Reading a nanobody interface, change by change

The target is an AMP-binding enzyme from Mycobacterium marinum, possibly a single domain of it: QYLGRADEQVKIRGYRIECGEVTAALTALDGVEQAIVIARDDTPGQPRLVAYYTTTSGTRLDTTDIRTSLSQVLPPYMVPAAFIEIDQLPL

The starting nanobody is: QVQLQESGGGLVQAGGSLRLSCAASGSISSINLWTWYRQAPGKQREWVATMYSDGDIDYASSVEGRFTLSRDNAKNTVYLQMNSLKPEDTAVYYCNLADEEDYYWGQGTQVTVSS

This is the structural model for those sequences.
């Protein structure tokens, strides 16, 4: 199952974002095992970042806590709009 | 190729002020944004403030009301005016420029606020 390119550059508000930079910040959080951040264009003309992540065994993370932690290390425009926990990243 | 140079750091007493500068050499794209980050020893890097091409500015809650970001387009330079400094503002401050081509990082400038 293909979710998109982790290394994709996208524009939000006209500013270039390296999705890999957001992914790196997310994987640096305690309890996050793996992550991929991609741009989704579910509403035409309004791309948004979506984070998919797995947690270390026995860990559950509140999406609000993830967003709060990322907001300390990333400017607001780089913080994903959605966080979706999955069992494993697809290839 | 763009290079960034921060300056203006130093030692200051709590309650004091400093003005940091970040100057870009080379050509930058008209669509760009400038960000300040800071990192204290042993801590994760923290976002401080971002200025967008349209003039909007976002500040971290920890500095809002005390820090002011501004720029001089003729000099390709941004300034971070830091007022009412606290010991917890002690860190190396880094400037980042993101334009349509790439990210660029400065070397950092040390700010130390004594109690």

Residues are numbered sequentially along each chain. The target site combines a stretch from Lys11 to Glu21, where Tyr15 sits among charged residues, with a largely nonpolar stretch from Ser71 to Met78. At the start, the binder's Ile31, Leu33 and Tyr52 gather around target Tyr15, the latter two also touching Tyr77. Framework Trp47 lies along target residues 72 to 76, and Glu100 in CDR3 pairs with target Lys11.

All structures and binding effects here are computed, and none has been checked by experiment. Each variant is compared with the baseline, the best design so far.

What does A98K do in the binder's CDR3? Prediction: affinity falls. Ala98 has no steady contact with the target, and with the long, positive lysine there the model finds no reliable binding pose. The contacts do not show why.

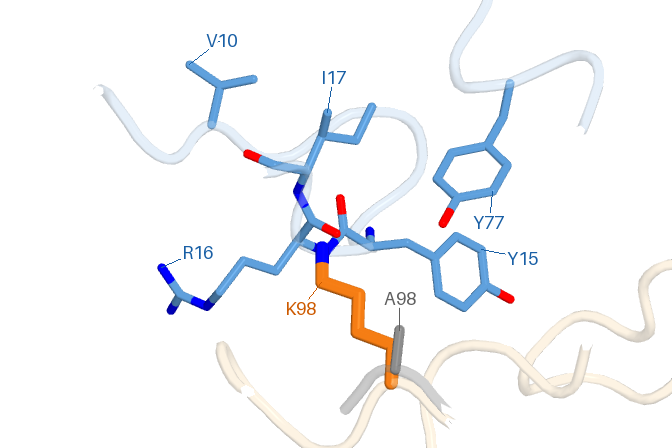
A98K overlaid on the baseline pose near target Tyr15, Arg16 and Tyr77, with the old side chain gray, the new one orange and target residues blue. Throughout, dashed lines are the polar contacts of just the one model drawn; only those that persist from model to model count as bonds in the text.

How does T50L fare in CDR2? Prediction: binding weakens. Thr50 only grazes target Pro75. Leucine offers more nonpolar surface, but the pose becomes uncertain, perhaps because there is too little room for it.

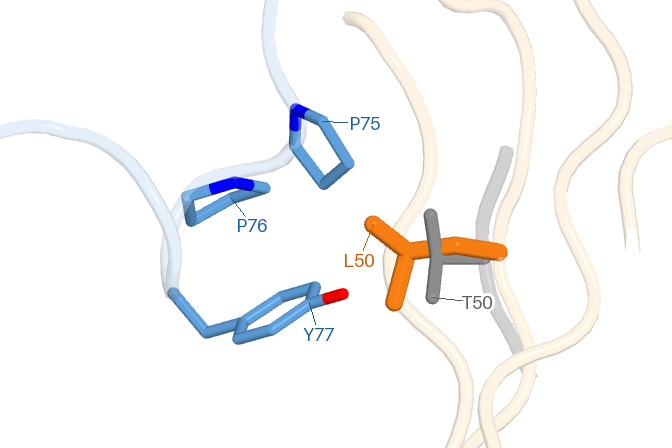
T50L overlaid on the baseline pose beside target Pro75, Pro76 and Tyr77.

What happens when N32Y/Y52L/D58F alters CDR1 and CDR2 together? Prediction: affinity drops. In the baseline, Asn32 brushes target Tyr15, Tyr52 rests against Tyr15 and Tyr77, and Asp58 meets Pro76. The variant has no dependable pose, and no single change can be blamed.

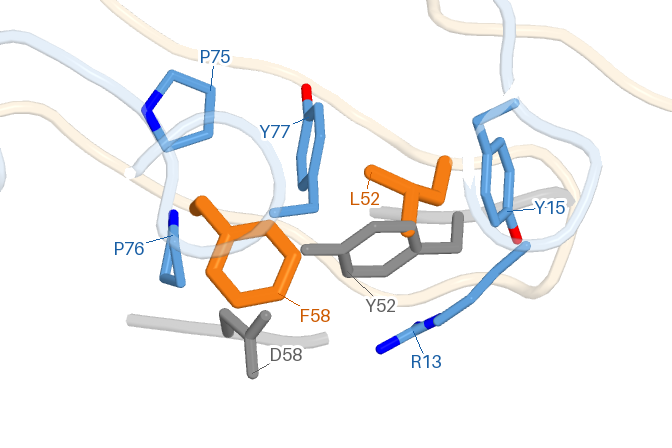
Y52L and D58F with target Arg13, Tyr15, Pro76 and Tyr77.

What about D58N in CDR2? Prediction: affinity falls. Asparagine is about the size of the aspartate that touches target Pro76, yet the complex is no longer modeled with confidence. This suggests that the negative charge matters.

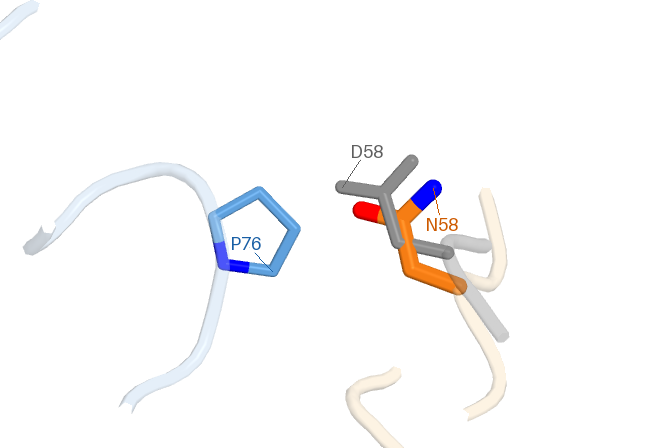
D58N beside target Pro76.

How does the binder respond to Y52Q? Prediction: it binds less well. Glutamine replaces the ring lying against target Tyr15 and Tyr77 with a smaller, polar group, and no clear pose emerges. Lost nonpolar contact is a plausible cause.

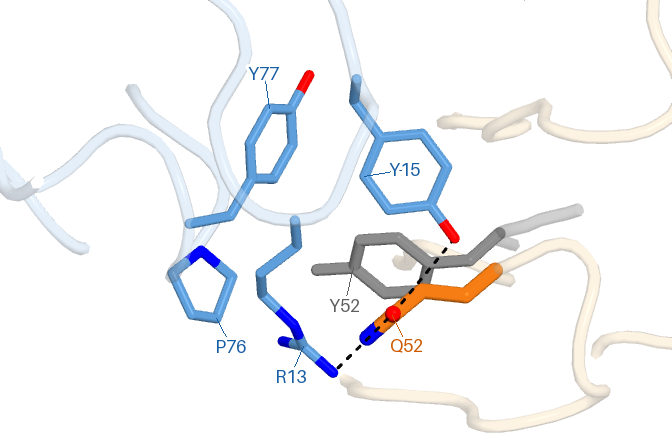
Y52Q near target Arg13, Tyr15 and Tyr77.

What follows from Y103D in CDR3? Prediction: affinity rises. Tyr103 lies against target Glu18 and hydrogen bonds to its backbone. Aspartate instead forms a salt bridge with target Arg16, which probably outweighs its closeness to the negative Glu21. A backbone hydrogen bond to Arg16 also shifts from binder Glu100 to Asp102. Y103D joins the baseline.

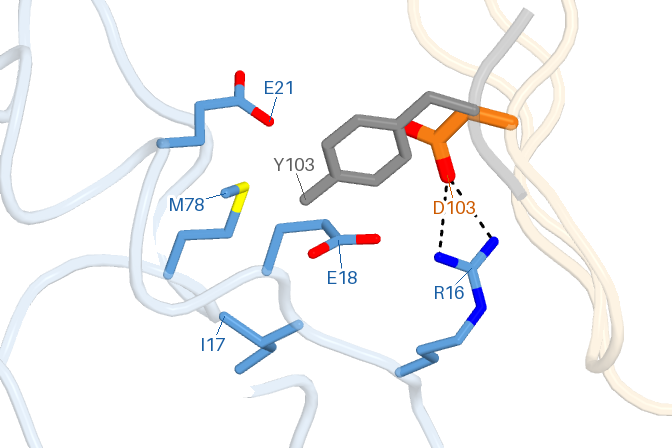
Y103D among target Arg16, Glu18 and Glu21.

What is the effect of Y52W in CDR2? Prediction: affinity falls sharply. Tryptophan is still aromatic, but the variant cannot be placed reliably on the target. Its larger ring system may not fit where tyrosine meets target Tyr15 and Tyr77.

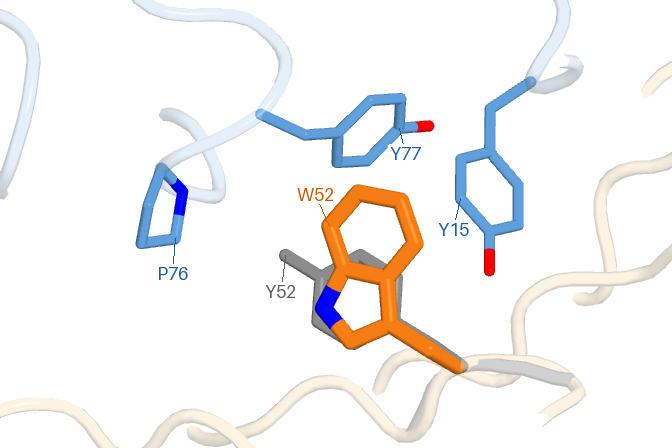
Y52W overlaid on the baseline pose by target Tyr15, Pro76 and Tyr77.

How does I31V play out in CDR1? Prediction: binding is weaker. Valine is one carbon smaller than isoleucine, and both rest on target Tyr15, so the contacts offer no clear explanation.

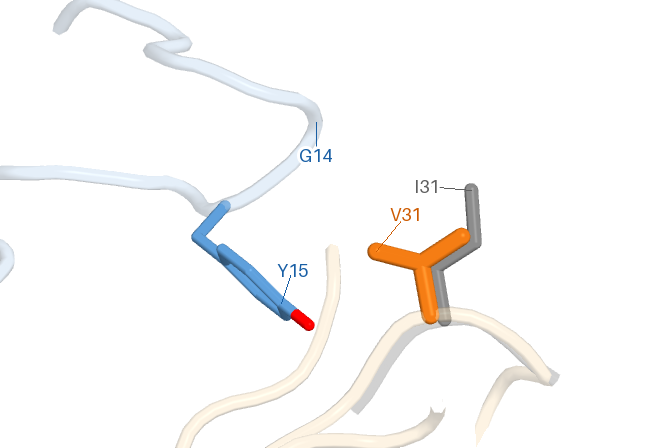
I31V next to target Gly14 and Tyr15.

Where does D103H take the design? Prediction: affinity goes down. Histidine hydrogen bonds to the backbone of target Arg16 but gives up the salt bridge. Backbone hydrogen bonds to Arg16 from binder Asp99 and Asp102 also disappear, while Glu101 gains one. Losing the charge pair seems to cost more than escaping target Glu21 returns.

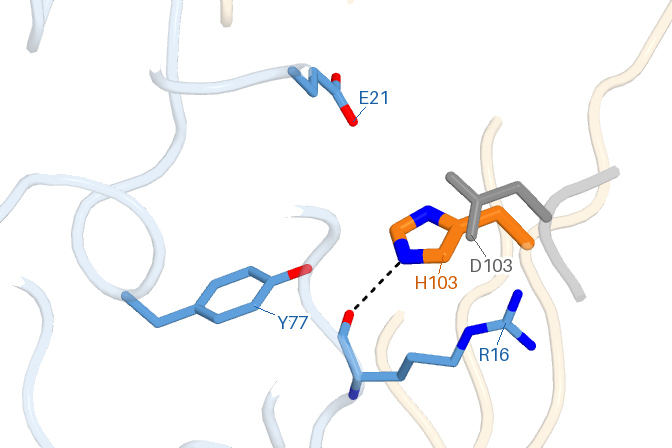
D103H with target Arg16, Glu21 and Tyr77.

What does A98K do on the present baseline? Prediction: affinity rises. Ala98 just skims target Arg16, whereas lysine reaches Glu21 and forms a salt bridge. The only difference from the earlier A98K variant is Asp103, whose negative charge may make a lysine easier to accommodate near Arg16. A change can thus depend on its neighbors. A98K is carried forward.

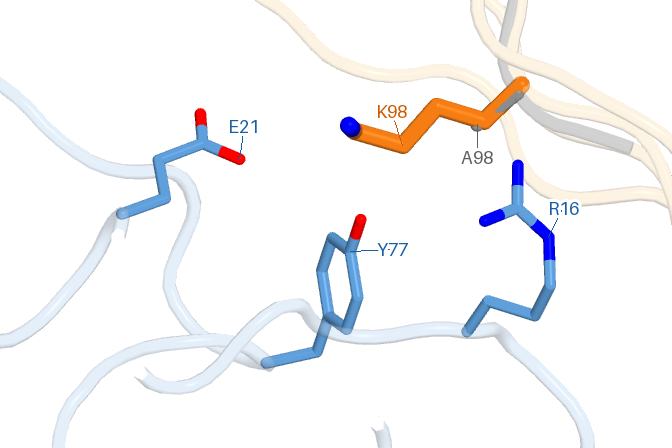
A98K near target Arg16, Glu21 and Tyr77.

How does D58L fare in CDR2? Prediction: there is a large fall in affinity. A nonpolar side chain might seem to suit target Pro76, but no convincing pose is found. As with asparagine, the missing negative charge is a likely reason.

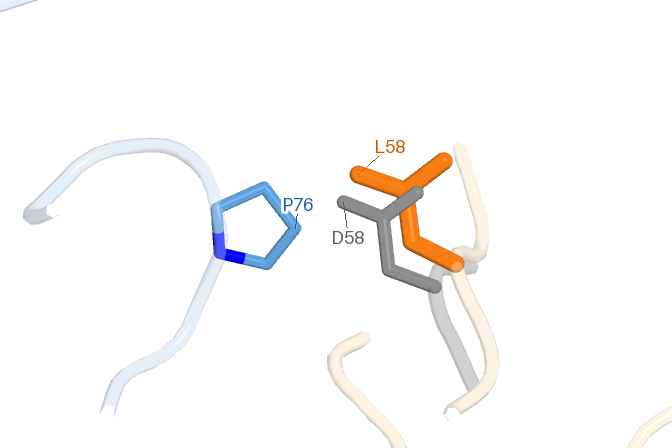
D58L beside target Pro76.

What comes of Y52K? Prediction: affinity stays about the same. Lysine keeps the contacts with target Tyr15 and Tyr77, presumably through its long carbon chain, although it brings a positive charge near Arg13. Elsewhere, binder Glu100 gains a salt bridge with target Lys11, and Ser53 loses its backbone hydrogen bond to Tyr15. The baseline retains Tyr52.

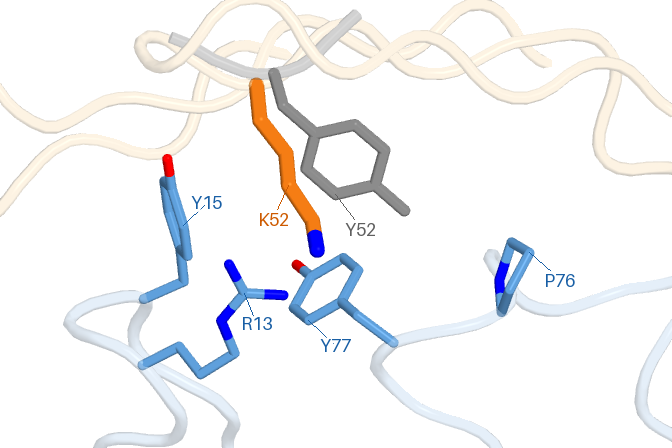
Y52K among target Arg13, Tyr15 and Tyr77.

What happens with I31V/T35M/D58E, spanning CDR1 and CDR2? Prediction: affinity rises. Val31 stays on target Tyr15, and Met35 presses against Pro75, which threonine hardly reached. Glu58 keeps both the charge and the Pro76 contact while extending to a salt bridge with target Arg13. Binder Ser53 also gains a hydrogen bond to Tyr15. The credit belongs to the set, and all three changes enter the baseline, even though I31V alone lowered predicted affinity.

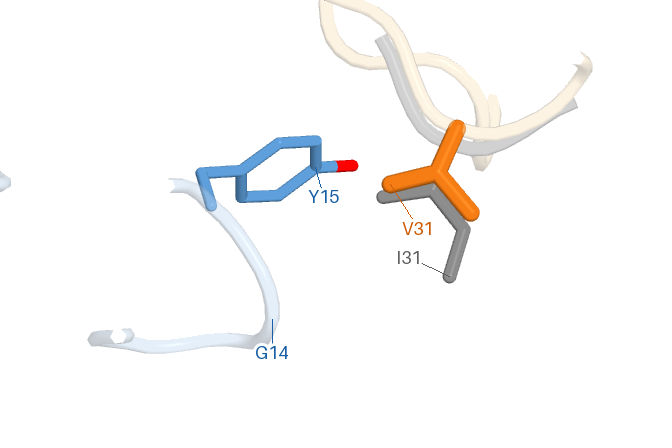
I31V beside target Gly14 and Tyr15.

How does the design take Y52I? Prediction: affinity falls steeply. Tyr52 now hydrogen bonds to target Arg13 and lies against Arg13, Tyr15 and Tyr77. With isoleucine, the pose is unresolved. A short, branched side chain may lack the reach that tyrosine and lysine share.

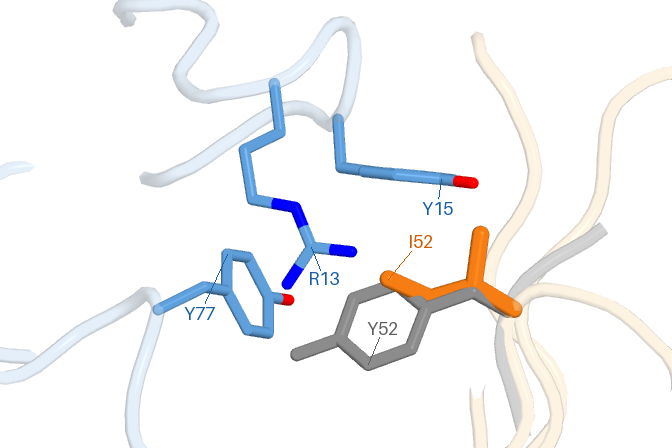
Y52I overlaid on the baseline pose near target Arg13, Tyr15 and Tyr77.

What does L33V do in CDR1? Prediction: binding strengthens. Valine touches target Tyr15 and Tyr77 as leucine does, while a backbone hydrogen bond to Tyr15 passes from binder Ser53 to Asp54. The smaller side chain may let the loops settle better, though the contacts do not establish this. L33V is kept.

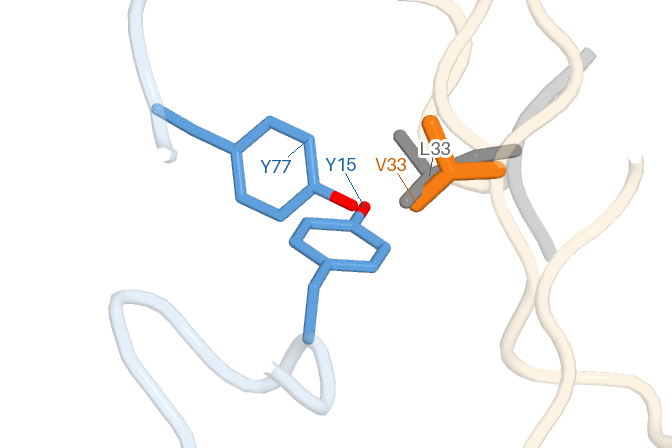
L33V with target Tyr15 and Tyr77.

What if M35T restores the original residue in CDR1? Prediction: affinity is essentially unchanged. Threonine makes only a glancing contact with target Pro75, but binder Thr50 now rests against that proline and may compensate. Methionine looks dispensable in this setting, although the baseline keeps it.

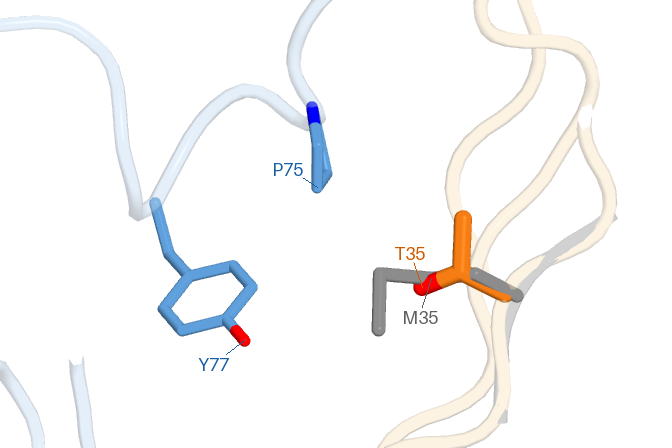
M35T near target Pro75 and Tyr77.

What is the result of V31G in CDR1? Prediction: affinity falls a long way. Glycine removes the side chain that covers target Tyr15, and the model gives no trustworthy pose. Lost packing and a more flexible loop could both contribute.

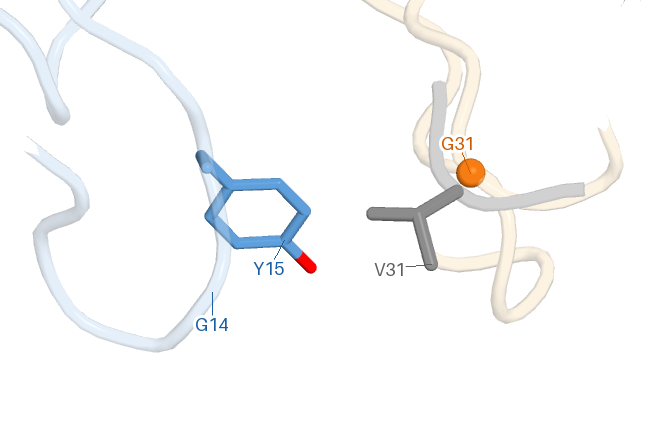
V31G overlaid on the baseline pose beside target Gly14 and Tyr15.

The best design overall carries I31V/L33V/T35M/D58E/A98K/Y103D. Its predicted affinity is far above that of the start, and its interface is modeled with confidence.

Its sequence is: QVQLQESGGGLVQAGGSLRLSCAASGSISSVNVWMWYRQAPGKQREWVATMYSDGDIEYASSVEGRFTLSRDNAKNTVYLQMNSLKPEDTAVYYCNLKDEEDDYWGQGTQVTVSS

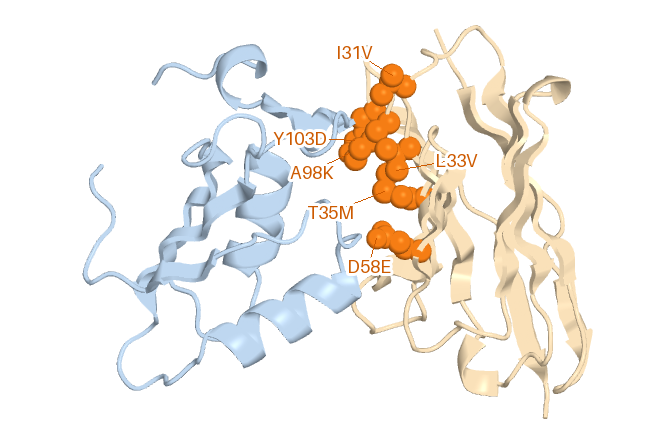
The final complex, with the target pale blue, the binder pale orange and side chains that differ from the start shown as orange spheres.

Around target Tyr15 and Tyr77, the predictions favor compact nonpolar side chains at binder positions 31 and 33, with valine preferred to leucine at 33. Tyrosine suits position 52, where it also hydrogen bonds to target Arg13, and lysine is tolerated. Against target residues 72 to 76, Trp47 makes broad contact and a backbone hydrogen bond, and Gln44 touches Val73, though neither binder residue is varied here. Position 35, by target Pro75, accepts methionine or threonine.

The predictions also favor an acidic residue at binder position 58, and a CDR3 with Lys98 facing target Glu21, Glu100 facing Lys11, and Asp99 and Asp102 making backbone hydrogen bonds with Arg16. Aspartate is preferred at 103. The salt bridges from Glu58 to Arg13 and from Asp103 to Arg16 are absent from the final model, so those exact pairings are less certain than the preference for acids.

The modeled results argue against glycine at 31, leucine at 50, glutamine, isoleucine or tryptophan at 52, asparagine or leucine at 58, and lysine at 98 while position 103 is still tyrosine.